Engineer: The target is a CinA C-terminal domain-containing protein from the Terrabacteria group.

Target sequence: MKRVVDRLCKLKKTIATMESCTGGGVANEITNIPGASEAIRFSAVTYSNEYKIKMGVPASTIDQYSVYSMETAIDMSHAISKFADSDYGIGVTGKFCKKDPANPEGRDDLVYINIYDRENQKDYGIEVHSEVTTRRKNKAKVIAAITSHLLEIVK

Starting minibinder: NKKLAKKIRKAAKQQLKDLRKVGKKAKSLKELQKNLRKVQRKYGRQVRKILRQEDKEREFRPLRRRLFKKVERLVERLEREMARREQ

Analyst: Every structure and effect on binding here is a computed prediction, not a measurement.

Engineer: What does K7Q do in the binder's first helix?

Analyst: Predicted binding is essentially unchanged. Neither Lys7 nor the glutamine keeps in contact with the target, so this charge appears dispensable. The starting design remains the incumbent.

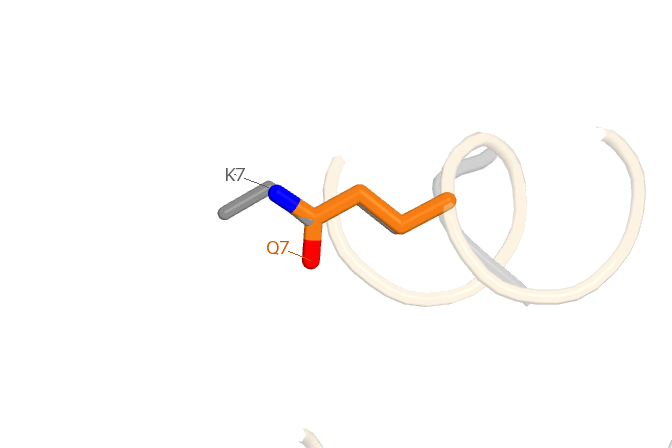
Close-up of K7Q, with the old side chain gray and the new one orange; target residues, blue in these close-ups, are too distant to appear. These views use one predicted model apiece and draw its polar contacts as dashes; the text follows the consensus of the predictions, so the two can differ.

Engineer: And R37N, in the second helix?

Analyst: The modelled interaction gets much weaker. Binder Arg37 lies against target Ala59 and Asp63, forming a salt bridge with the latter. The shorter, neutral asparagine only grazes Asp63, and binder Gln40 loses its hydrogen bond to target Ser60. Both reach and positive charge probably matter here.

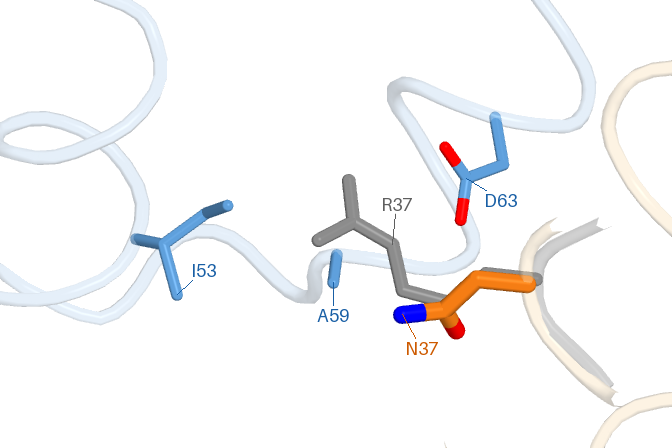
R37N with target Ile53, Ala59 and Asp63.

Engineer: What about R52Q, further along that helix?

Analyst: Predicted binding stays about level. Binder Arg52 only brushes target Gly106 and Arg107, and glutamine still brushes Arg107, so there seems little to lose.

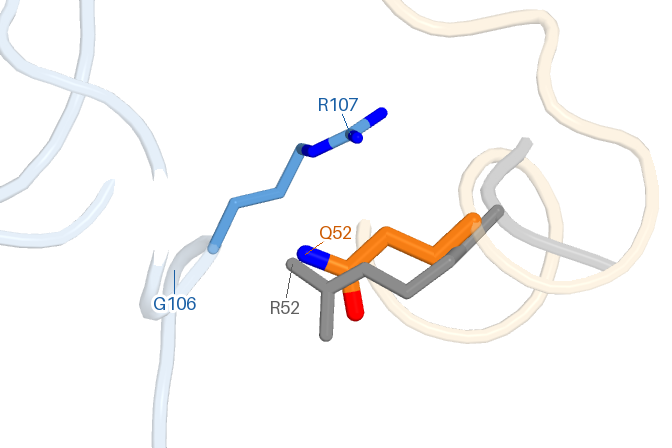
R52Q with target Gly106 and Arg107.

Engineer: Suppose R37M, R45M, R48M and V75Y go in together?

Analyst: That variant is predicted to bind far more weakly. Methionine keeps contact with target Asp63 from binder position 37 and with target Glu105 from 45, but the salt bridges vanish, as does the one from binder Arg48 to Glu105. Tyr75, in the binder's third helix, finds no lasting partner. Lost charge pairing is a plausible cause, though the substitutions cannot be separated.

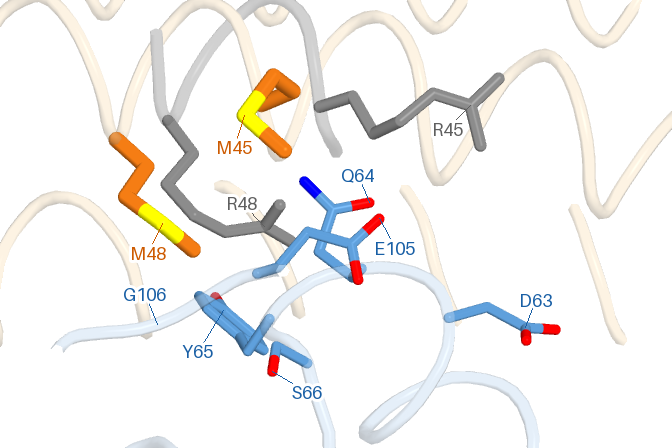
R48M and R45M with target Asp63, Gln64, Tyr65, Ser66, Glu105 and Gly106.

Engineer: How do Y43H, G44S, R64F and F68L fare?

Analyst: Predicted binding is sharply reduced, and the binder cannot be placed reliably. In the incumbent, binder Arg64 hydrogen-bonds to the backbone of target Gln64 and rests against target Tyr65, while binder Phe68 covers target Ser60, Thr61, Gln64 and Tyr65. Binder Tyr43 and Gly44 make little or no contact, so I suspect the third-helix substitutions, without proof.

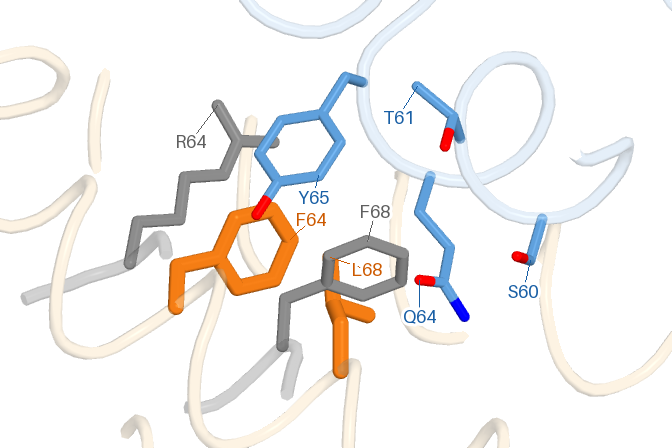
F68L and R64F with target Ser60, Thr61, Gln64 and Tyr65.

Engineer: What happens with R65F alone, in the third helix?

Analyst: The modelled interaction gets weaker. Binder Arg65 lies against target Glu71 and forms a salt bridge with it. Phenylalanine cannot pair with that acid and only skims target Tyr65. New contacts from binder Arg48 apparently do not compensate.

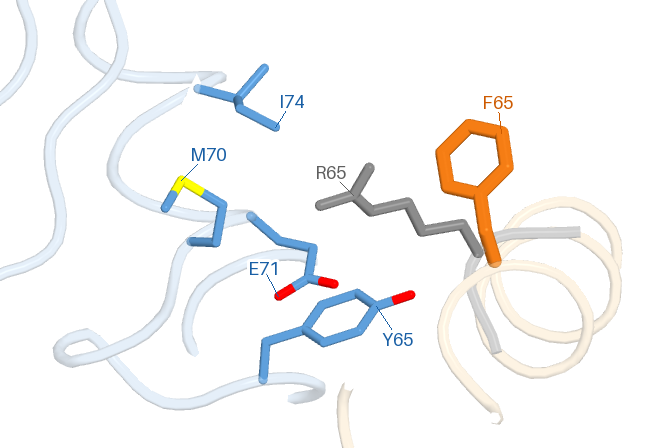
R65F with target Tyr65, Met70, Glu71 and Ile74.

Engineer: And R48I, in the second helix?

Analyst: There is no real change in predicted binding. The binder gives up a salt bridge to target Glu105, and isoleucine settles against target Tyr65 instead. Either that bridge contributes little or the hydrophobic contact offsets it.

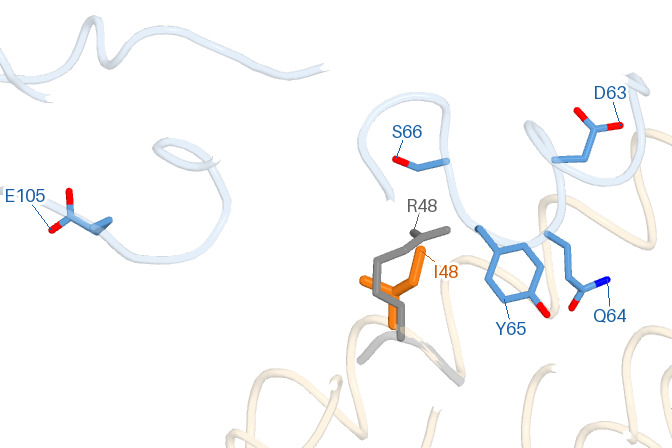
R48I with target Asp63, Gln64, Tyr65, Ser66 and Glu105.

Engineer: What comes of R41W, R45K, R52Q and R61V?

Analyst: Predicted binding falls steeply, with no trustworthy arrangement of the complex. The incumbent's Arg41, Arg45 and Arg61 form salt bridges with target Asp63, Glu105 and Glu127, respectively. Lysine keeps its charge and R52Q is neutral alone, which casts suspicion on the tryptophan and valine without isolating either.

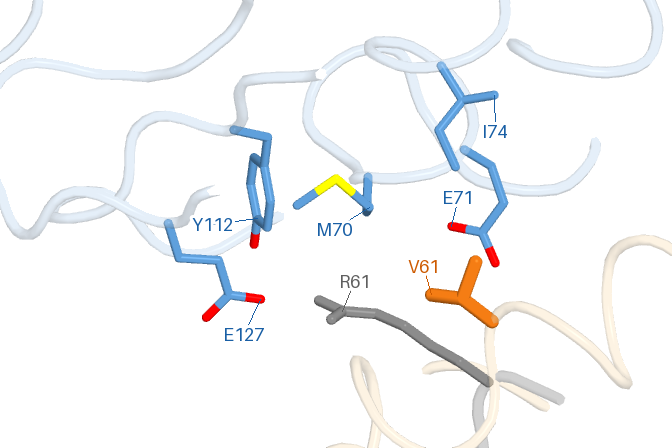
R61V with target Met70, Glu71, Ile74, Tyr112 and Glu127.

Engineer: What does V71S do in the third helix?

Analyst: This variant is predicted to bind more tightly. Binder Val71 hardly reaches target Gln64, whereas serine hydrogen-bonds to it. Binder Gln40 also gains a hydrogen bond to Gln64, and binder Tyr43 moves against it. A small hydroxyl probably suits that amide better than a hydrophobic branch does. The gain comes despite lost salt bridges from binder Arg61 to target Glu127 and binder Arg65 to target Glu71. This becomes the incumbent.

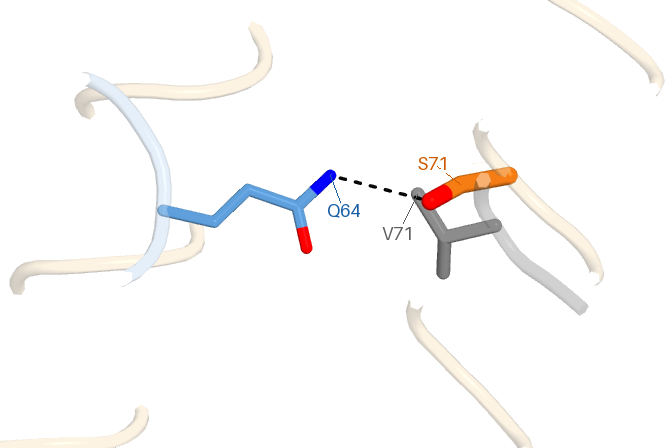
V71S with target Gln64.

Engineer: With Ser71 in the binder, what about Q40Y, Q46L, L67Q and A83E?

Analyst: The modelled interaction gets far weaker. Binder Tyr40 still lies against target Ser60 and Gln64 but lacks the glutamine's hydrogen bonds, and binder Arg64 loses its bond to the target backbone. The other substitutions make no lasting target contact, although L67Q might disturb the binder's own packing. No single cause is established.

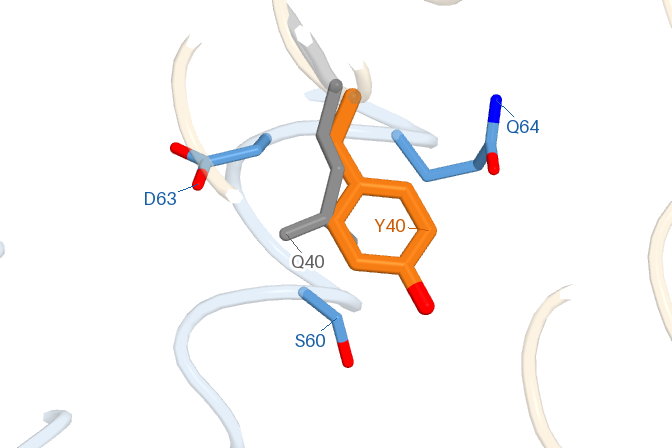
Q40Y with target Ser60, Asp63 and Gln64.

Engineer: And R41Y, E54M, R58K and R64V?

Analyst: Predicted binding is greatly reduced. Binder Tyr41 cannot keep the salt bridge to target Asp63, while binder Val64 loses the backbone hydrogen bond to target Gln64 and most contact with target Tyr65. Binder positions 54 and 58 hardly engage before or after, so the arginines at 41 and 64 are the likelier losses.

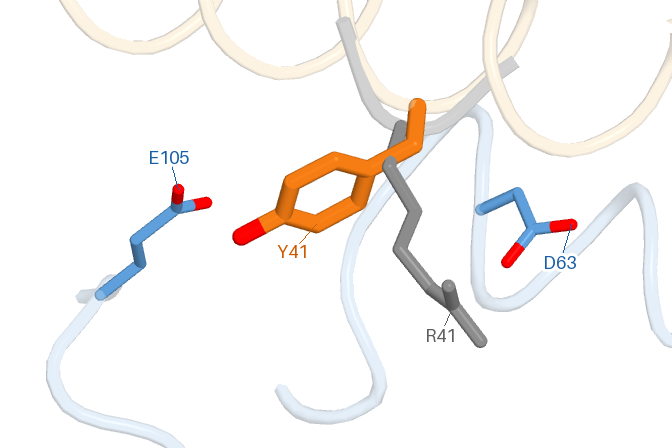
R41Y with target Asp63 and Glu105.

Engineer: How about Q40F, R48Q, S71V and M82Q?

Analyst: The variant is predicted to bind much more weakly. Binder Phe40 touches target Ser60 and Asp63 but cannot hydrogen-bond through its ring. Binder Val71 gives up the bond to target Gln64, and binder Gln48 loses arginine's links to the Gln64 backbone and target Glu105. Binder position 82 stays clear of the target. Together they strip polar partners from Gln64, which may explain the drop.

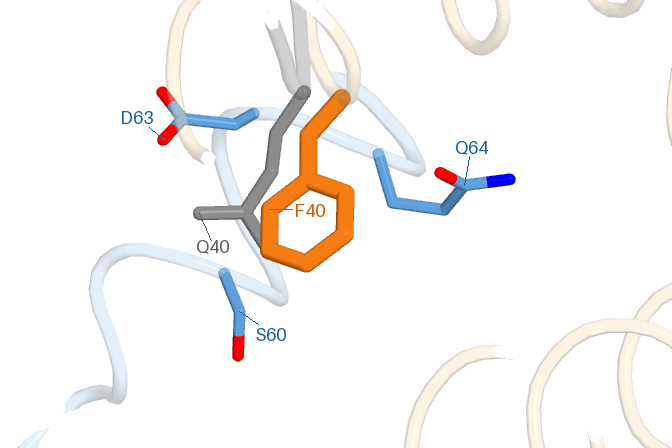
Q40F with target Ser60, Asp63 and Gln64.

Engineer: What is the effect of R41E, Y43L, R45K and R64K?

Analyst: A large reduction in predicted binding. Binder Glu41 puts an acid near target Asp63 in place of a salt bridge, and binder Leu43 loses contact with target Gln64. Binder Lys45 drops a faint contact with target Glu105. Binder Lys64 still meets target Tyr65 but misses the backbone hydrogen bond, hinting that charge alone does not replace arginine, though the effects are entangled.

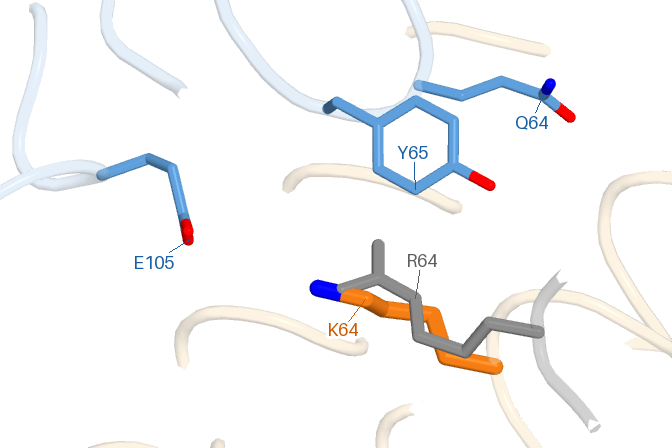
R64K with target Gln64, Tyr65 and Glu105.

Engineer: And L19F, V22A, Q40Y and Q53K?

Analyst: Predicted binding is improved, making this the incumbent. Binder Tyr40 trades glutamine's hydrogen bonds for contact across target Ser60, Asp63 and Gln64. Binder Arg61 regains its salt bridge to target Glu127, and binder Arg65 returns to target Glu71. Phe19 and Ala22 in the binder's first helix, and Lys53 in its second, stay off the target but might adjust how the helices sit. Since Q40Y also appears in a much poorer variant, the credit belongs to the combination.

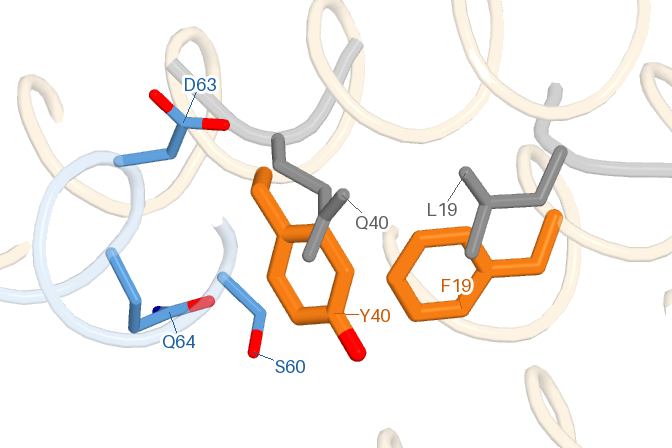
Q40Y and L19F with target Ser60, Asp63 and Gln64.

Engineer: From there, what does E72P do in the third helix?

Analyst: The modelled interaction gets weaker. Binder Glu72 hydrogen-bonds to target Ser60, and proline loses that bond. Proline also tends to distort helices, which may be why binder Phe68 comes away from target Ser60 and Tyr65.

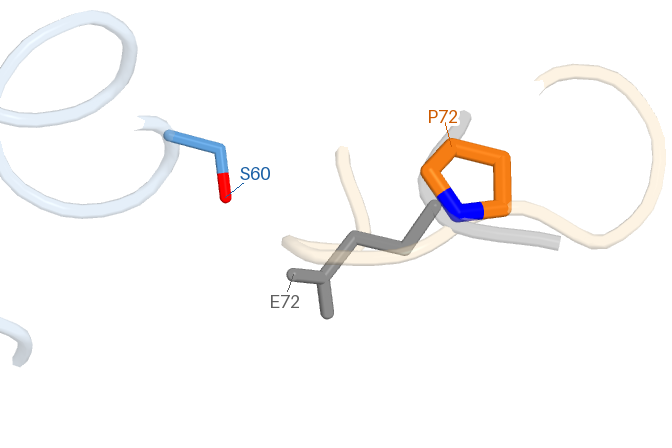
E72P with target Ser60.

Engineer: What about Q15D, R48W, R64L and F68L?

Analyst: Predicted binding drops heavily, and the binder's placement becomes uncertain. The incumbent's Gln15, in the first helix, hydrogen-bonds to target Gln64, while its Arg64 and Phe68 hold that residue and target Tyr65. Its Arg48 is only marginally involved. Changing so many partners of one patch probably undoes it, but individual blame is unclear.

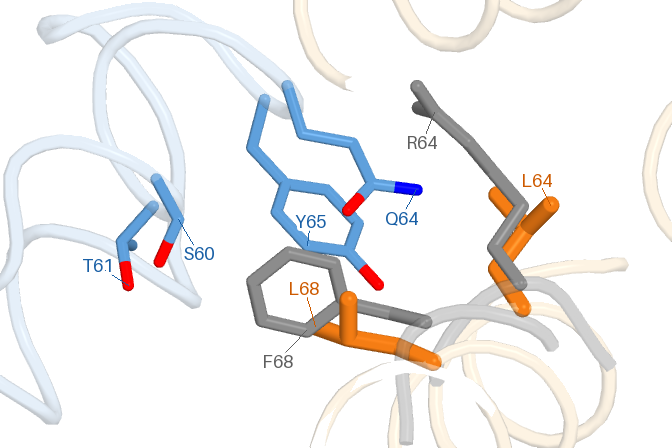
F68L and R64L with target Ser60, Thr61, Gln64 and Tyr65.

Engineer: And R52Y, in the second helix?

Analyst: Predicted binding is about the same, so the incumbent stays. Binder Arg52 has no lasting contact here, whereas tyrosine reaches target Gly106. Binder Arg48 gains contacts too, but binder Glu57 comes near the like-charged target Glu71. These shifts may cancel or simply matter little.

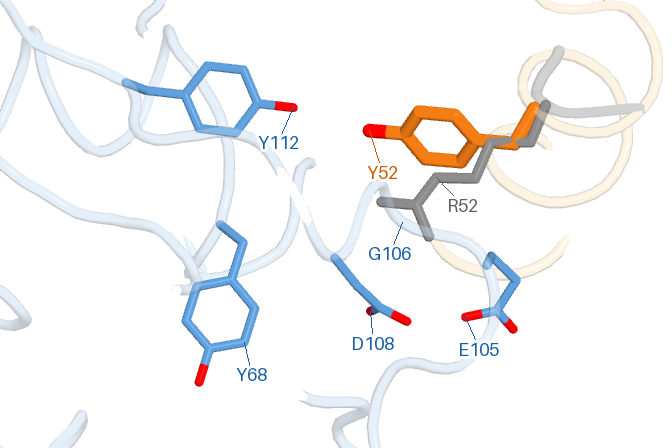
R52Y with target Tyr68, Glu105, Gly106, Asp108 and Tyr112.

Engineer: Which design is best overall?

Analyst: The one carrying V71S plus L19F, V22A, Q40Y and Q53K. It is predicted to bind far more tightly than the start, with a confidently modelled interface.

Its sequence: NKKLAKKIRKAAKQQLKDFRKAGKKAKSLKELQKNLRKVYRKYGRQVRKILRKEDKEREFRPLRRRLFKKSERLVERLEREMARREQ

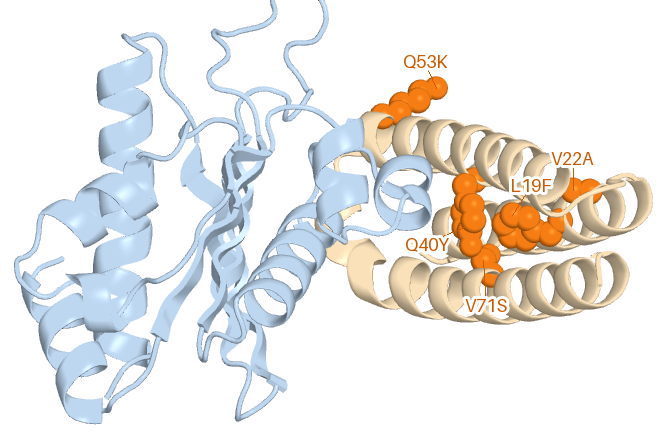
The whole final complex, with the target pale blue, the binder pale orange and side chains that differ from the start as orange spheres.

Engineer: What does this target want from a binder?

Analyst: The predictions favor close coverage of the target's helical patch at Ser60, Asp63, Gln64 and Tyr65, with long positive side chains reaching the acids. Binder Arg37 and Arg41 pair with target Asp63, binder Arg65 with target Glu71, and binder Arg58 and Arg61 with Glu127 on a target strand. Single substitutions support Arg37 and Arg65 most directly.

Within the patch, they favor binder Arg64 for backbone hydrogen bonding, Phe68 for aromatic coverage, and Gln15 and Glu72 as polar partners, with Tyr40 helpful only as part of its combination. Evidence for Gln15, Arg41, Arg58, Arg61, Arg64 and Phe68 comes from contacts and grouped substitutions. Serine beats valine at binder position 71, although its hydrogen bond is not evident in the final complex.

Binder positions 7, 48 and 52 tolerate the single substitutions tried. The predictions argue against removing the positive charges facing target Asp63, putting proline in the binder's third helix, or replacing several partners of target Gln64 and Tyr65 at once.